Mutating a Minibinder Against a Bacterial Protein Tyrosine Phosphatase

The target was a bacterial protein tyrosine phosphatase, and the starting design was a helical minibinder of 79 residues. Nothing was measured at the bench: every structure and outcome here is a computational prediction.

Target sequence: MNKRELPYRSVLFVCDVNTCRSQMAEAIFKKMLKDRHVDTEIEVNSGGIAPHARNGALVSLDARLSLKEEGIVLDDQKSSLDLKRRPEFIARADLLITMTGQQKEWIGSYPEARGKELCTLKEFVGGNGDIEDPSGKGDEIYRQGKEEIKRCLDLAIAKILKYNA

Starting design: SNINVEAMSREELERLAEETVRRLIELKPEERDYLEKVKEKLKRLLRDKDPEIVQIARREIKMLYKLLAKLEEEEAEAQ

Predicted complex (target, then binder):
Amino acid sequence: MNKRELPYRSVLFVCDVNTCRSQMAEAIFKKMLKDRHVDTEIEVNSGGIAPHARNGALVSLDARLSLKEEGIVLDDQKSSLDLKRRPEFIARADLLITMTGQQKEWIGSYPEARGKELCTLKEFVGGNGDIEDPSGKGDEIYRQGKEEIKRCLDLAIAKILKYNA
Amino acid sequence: SNINVEAMSREELERLAEETVRRLIELKPEERDYLEKVKEKLKRLLRDKDPEIVQIARREIKMLYKLLAKLEEEEAEAQ
């Protein structure tokens, strides 16, 4: 099987401020790629696109706890990326996956996103709607949000690897 | 200076978390509600039966302390 013909070489996950949803998506997707021995073929990054996104914010405690449940421990220094100040990360990606339609509108206004495949995570896997911000809504809503991301990523990686022929 | 969270008792860690969050709020008042919730969650996690959960809380307290030190350094340089 020739892994060089994958349909995407660089995936960017996008949420508001890159301390929760897109960090979990990046980390879980990287683990899924590593488990399938294709992690050297596909670059994965994440960033925030909301007006108040900033560089260097810590990944939230709830995201770190949720990732621990998946067997993932992030580097203590892992921090947020503000795509408004770092548009080269948009330019480098060939697949842009947002958590919400609002984020899709925001990142789609950037020249660096022109001509790139851009969709919400749910759209990418054949659904519709948003993955809501689980922050501040209690532990159960947070857990449901992580599980929803994981379900979508299971479908996303299956879709991506089906094009590997 | 570095802080050794592995040598600290639960009570020492709770005091460190309270002081660290208090000082972070002084520097970042717009984050007060979030930081207060993080503080209360850390105190609960330090009492968890699962030692791996307790360890996550210890490391989070250390990371918050390092963030505080960085922000205080940046504040001093800006003056």

The binder rested its second and third helices against the target. From helix 2, K41, L42 and L45 gathered around target L61, with L45 also reaching target L65. Binder K41 formed salt bridges with target D62 and D139, and binder R44 also paired with D139. From helix 3, I56 lay against target L65 and K68, E60 against target L61, and M63 against target R64 and D76. Two further salt bridges joined binder E52 to target K68 and binder R59 to target D76.

Each variant was made from the working design, meaning the best one found up to that point, and was compared with it.

1. The predicted affinity of the L45M variant, mutated in helix 2, came out behind that of the working design. Leucine had rested on target L61 and L65, whereas the methionine variant could not be placed reliably on the target. Methionine is also hydrophobic, but it is unbranched and more flexible, and it may have fitted less snugly against the two leucines. L45 was retained.

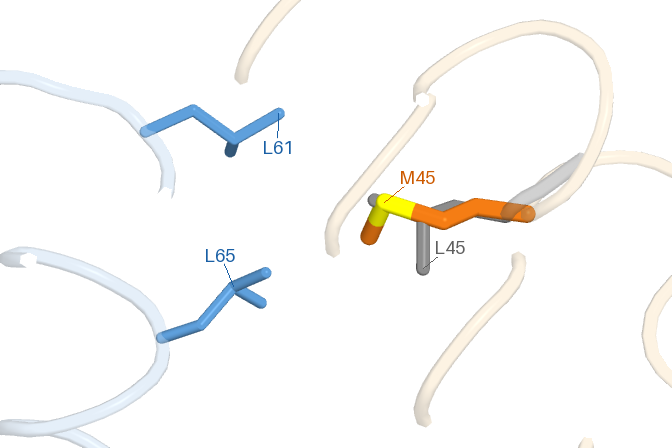
Binder mutation L45M beside target L61 and L65, with the old side chain in gray, the new one in orange and target residues in blue. Throughout, dashed lines are the polar contacts of just the one model drawn; the discussion ignores those that don't recur across predictions.

2. The I56T mutation, in helix 3, seemed to hurt predicted binding. Isoleucine had lain across target L65 and K68, and with threonine the position of the binder became uncertain. Threonine keeps the branch near the backbone but is smaller and carries a hydroxyl group, so it probably made a poorer cover for a leucine and the hydrocarbon stem of a lysine. I56 stayed.

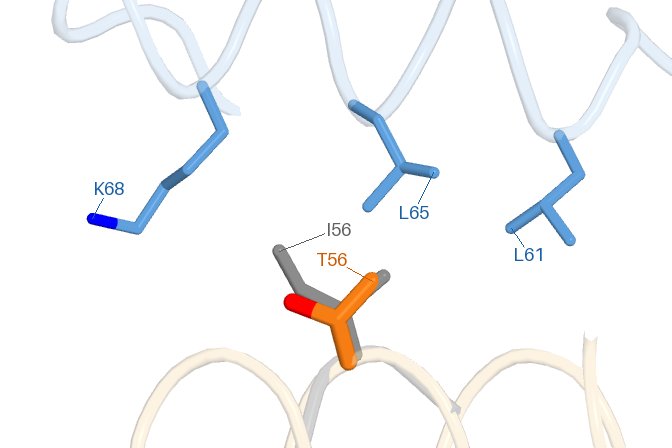
I56T near target L61, L65 and K68, with the variant superimposed on the earlier design's pose.

3. The L45F variant's modelled engagement with the target faded sharply. Where leucine had met target L61 and L65, phenylalanine left no dependable arrangement of the complex. A broad, rigid ring may have been too much for the space. Since methionine had also fared worse, this helix 2 position appeared to depend on side-chain shape as well as hydrophobicity. The mutation was discarded.

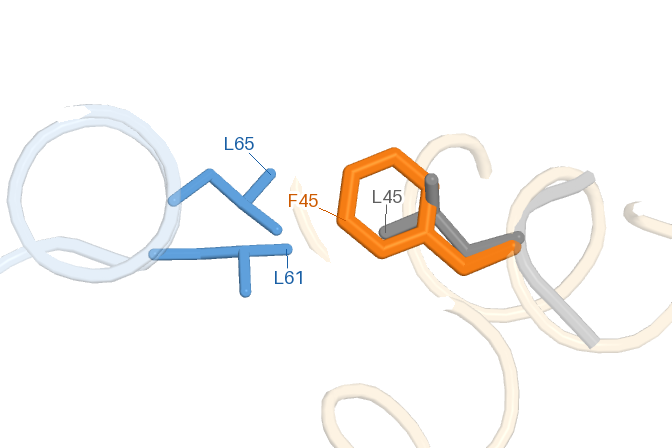
L45F with target L61 and L65, the variant overlaid on the pose of the earlier design.

4. Following L67V, in helix 3, the binder was predicted to bind about as strongly as before. Leucine had only grazed target L58, and the shorter valine made no consistent contact with the target. Such a marginal contact presumably had little to contribute. With nothing gained, the working design kept L67.

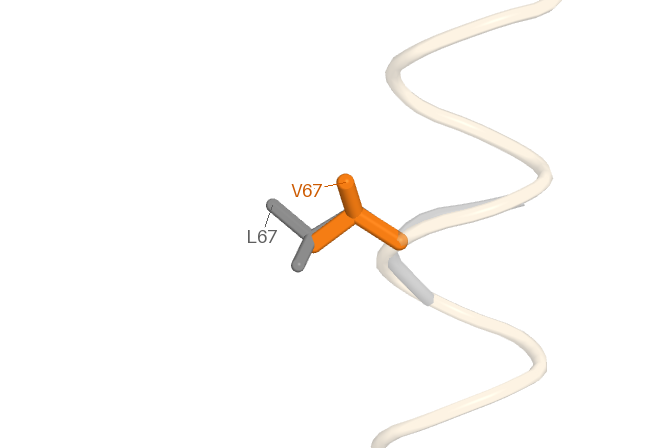
L67V, with the old binder superimposed on the new pose and no target residue near enough to draw.

5. The computed affinity of the L42F variant, mutated in helix 2, fell far behind that of the working design. Leucine had pressed against target L61, but no trustworthy binding geometry emerged with phenylalanine. Positions 42 and 45 lie about one helical turn apart and faced the same target leucine, so a ring at either may have crowded a closely fitted patch. L42 was kept.

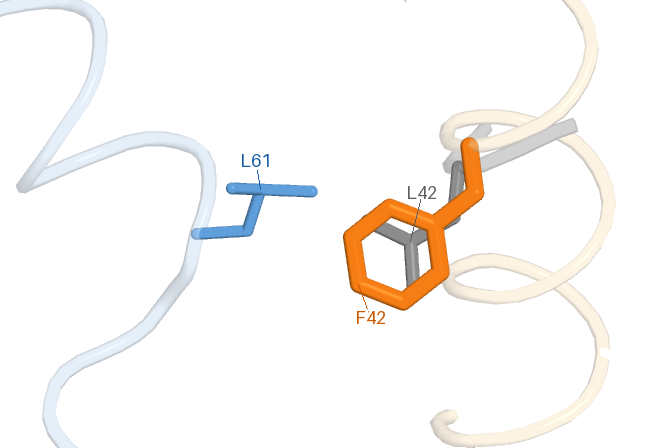
Binder mutation L42F alongside target L61.

6. The M63Q mutation, in helix 3, seemed to do little to predicted binding. Methionine had lain against target R64 and D76, whereas glutamine settled against target L58. Glutamine is similar in length but ends in a polar amide, and the exchange of one set of neighbors for another may have roughly balanced out. The mutation was not carried forward.

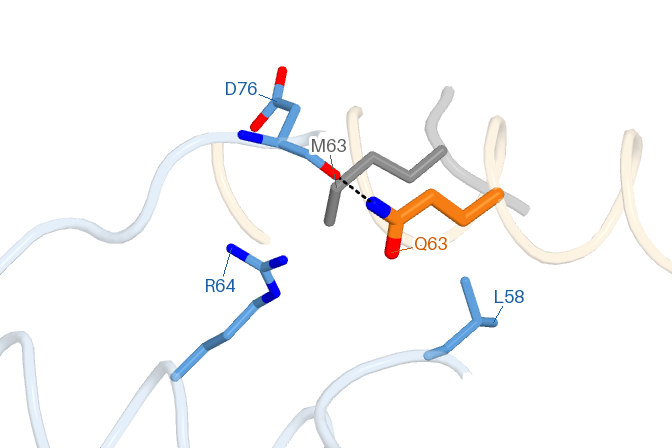
M63Q among target L58, R64 and D76.

7. The E31Y variant's modelled engagement with the target remained about steady. Position 31 lay in a binder loop, and neither glutamate nor tyrosine made lasting contact with the target. Elsewhere, binder I56 traded its contact with target K68 for one with target R64, to no evident effect. Even a large change in chemistry can pass unnoticed away from the interface. E31 remained.

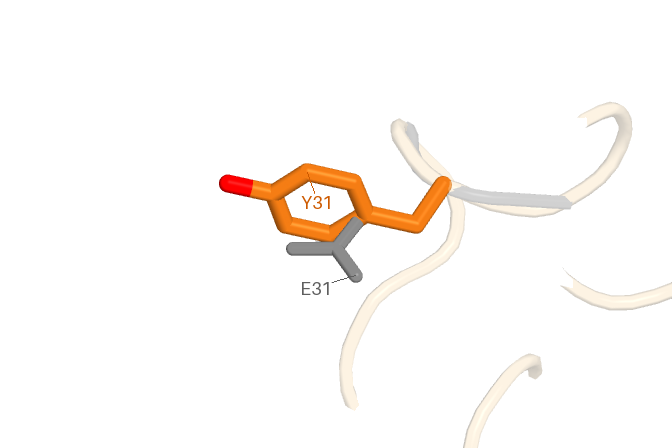
E31Y, with the old binder overlaid on the new pose and no target residue within drawing range.

8. With L67M in helix 3, the binder was expected to hold the target about as well as before. The faint contact between leucine and target L58 disappeared, and methionine found no regular partner despite its greater reach. Together with the valine variant, this suggested that position 67 added little to the interface. The working design was unchanged.

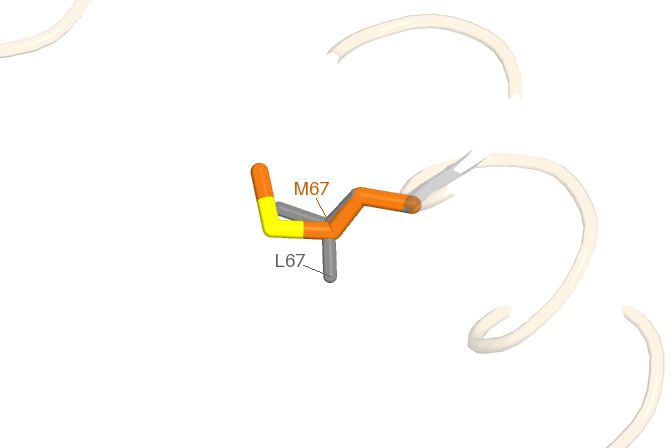
L67M, with the old binder placed on the new pose and no target residue close enough to appear.

9. The predicted affinity of the Y34F variant, mutated in helix 2, came out roughly even with that of the working design. Tyrosine had just brushed target S60, and phenylalanine did not stay in touch with the target. The two residues differ only by a hydroxyl group, which apparently supplied nothing important here. Y34 was left in place.

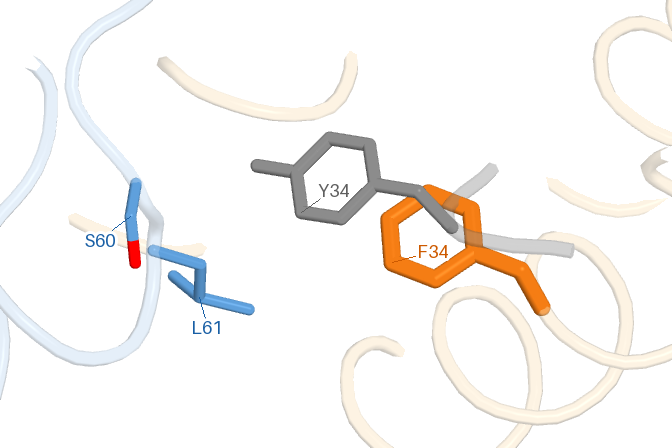
Y34F near target S60 and L61.

10. The E52G mutation, in helix 3, seemed to help predicted binding. Glutamate had both lain against target K68 and formed a salt bridge with it, while glycine only skimmed that lysine. These lost contacts do not explain the gain. Removing the side chain, or loosening the backbone near the start of the helix, may have let the binder settle differently, but this is conjecture. The variant became the working design.

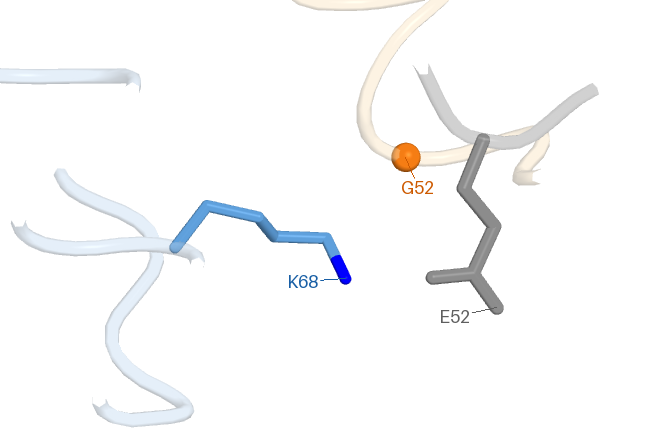
E52G next to target K68.

11. The D50M variant's computed engagement with the target faded greatly. In the working design, which now carried G52, the binder's loop residue D50 formed a salt bridge with target K68. With methionine, the complex could no longer be modelled with confidence. A neutral side chain cannot make that charge pair, which may have mattered particularly once E52 was gone. Aspartate can also stabilize loops just ahead of a helix, so an effect on the binder's own shape was possible too. D50 was retained.

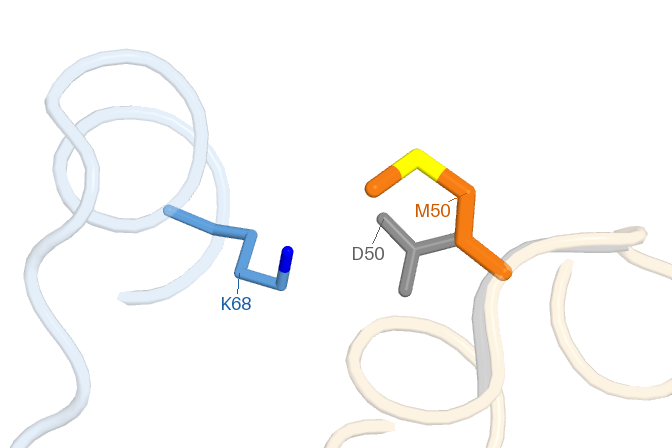
D50M and target K68, with the variant superimposed on the earlier design's pose.

12. Following M63L, in helix 3, the binder was predicted to bind the target more strongly. By this stage methionine rested on target L58, and leucine did the same, so the gain did not come from an obvious new partner. The compact, branched leucine may have fitted that hydrophobic neighbor better than a flexible chain could. This would agree with the lack of benefit from the unbranched glutamine, although that was tried in the starting design. M63L was carried forward alongside E52G.

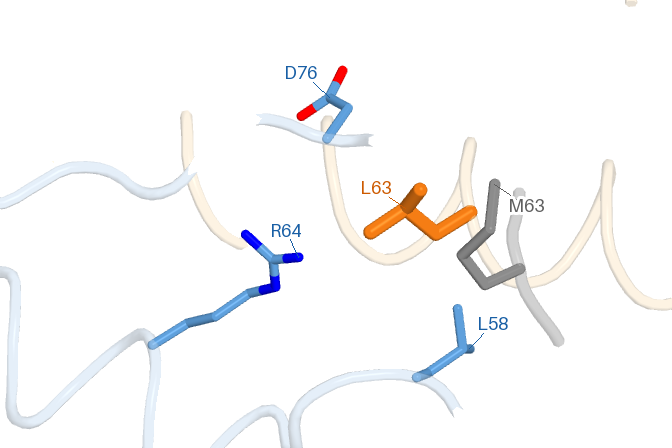
M63L surrounded by target L58, R64 and D76.

13. The modelled affinity of the E60Y variant, mutated in helix 3, came out far ahead of that of the working design. Glutamate had touched only target L61. Tyrosine kept that contact and extended across target L58, S60 and R64. An aromatic ring offers a broad surface to leucines and to the side chain of arginine, and it probably covered this patch much better than a charged carboxylate had. Unlike positions 42 and 45, this position appeared to have room for a ring. E60Y joined the working design.

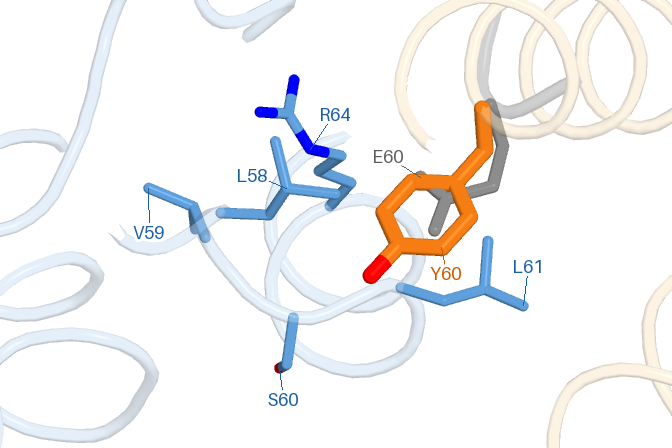
E60Y with target L58, V59, S60, L61 and R64.

14. The I53R mutation, in helix 3, seemed to make little difference to predicted binding. Isoleucine had leaned on target K68. The longer arginine reached target L65 as well, and binder I56 picked up a contact with target R64. The extra packing may have been offset by bringing a positive charge near the lysine. I53 stayed.

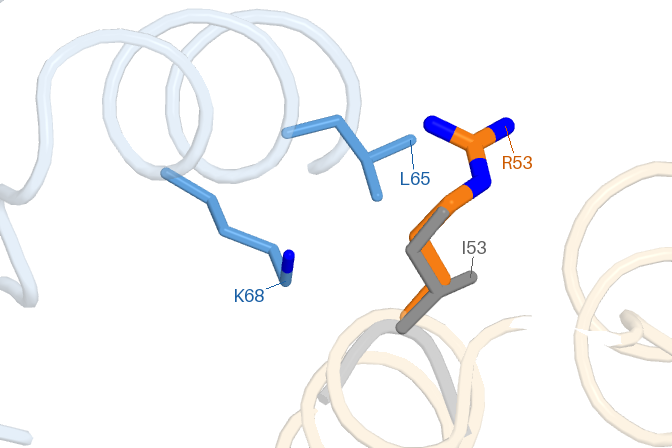
I53R beside target L65 and K68.

15. The R59E variant's predicted engagement with the target held roughly steady. Arginine in helix 3 had formed a salt bridge with target D76, and glutamate instead put a negative charge near that aspartate. The contacts alone would have suggested a penalty. Water and dissolved ions screen exposed charges, which may explain why reversing this one mattered so little. The working design kept R59.

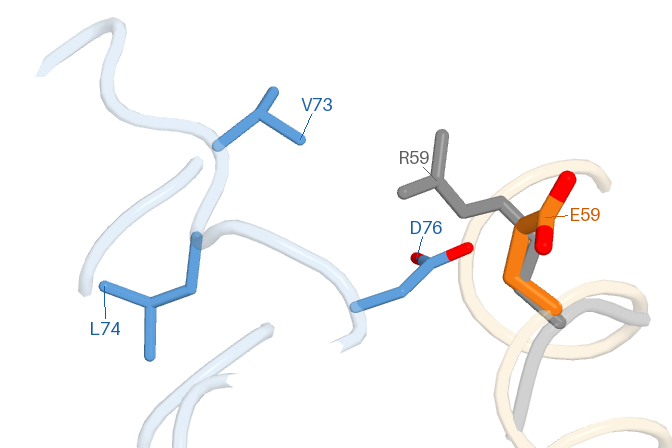
R59E near target V73, L74 and D76.

16. After L67E, in helix 3, the binder was expected to bind about as strongly as before. Leucine, which now rested more fully on target L58, gave way to a glutamate that formed a salt bridge with target R54. Binder K70 also came close to R54, pairing two positive charges. These effects may have cancelled, or, as the valine and methionine variants suggested, the position may simply have mattered little. L67 was retained.

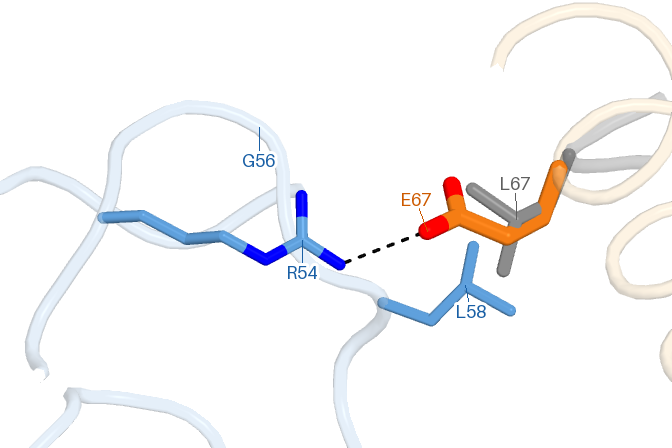
L67E with target R54, G56 and L58.

The best design overall was E52G/E60Y/M63L. It was predicted to bind far better than the starting design, and its interface was modelled with confidence.

Final design: SNINVEAMSREELERLAEETVRRLIELKPEERDYLEKVKEKLKRLLRDKDPGIVQIARRYIKLLYKLLAKLEEEEAEAQ

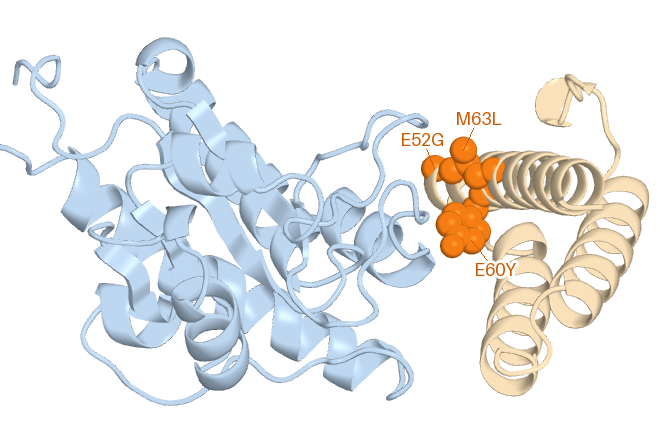
The whole final complex, with the target in pale blue, the binder in pale orange and the side chains that differ from the start as orange spheres.

The predictions favor a binder that closely covers the target's L58, L61 and L65. On the binder, this calls for leucines at 42 and 45 and a hydrophobic residue such as isoleucine at 56. The largest gain came from tyrosine at 60, spanning the target from L58 to R64, and leucine at 63 added a further improvement beside target L58.

Among the charged residues, the predictions favor keeping binder D50 opposite target K68, with glycine rather than glutamate at 52, although the benefit of that glycine remained unexplained. Binder K41 still rested on target L61 and bridged target D62 and D139 in the final design, but it was never varied. Binder positions 31, 34, 53, 59 and 67 tolerated the substitutions tried, so a visible contact or salt bridge did not by itself mark a residue as important. The changes to avoid, according to the predictions, are phenylalanine at 42 or 45, methionine at 45, a smaller polar residue such as threonine at 56, and replacing the aspartate at 50 with a neutral side chain such as methionine.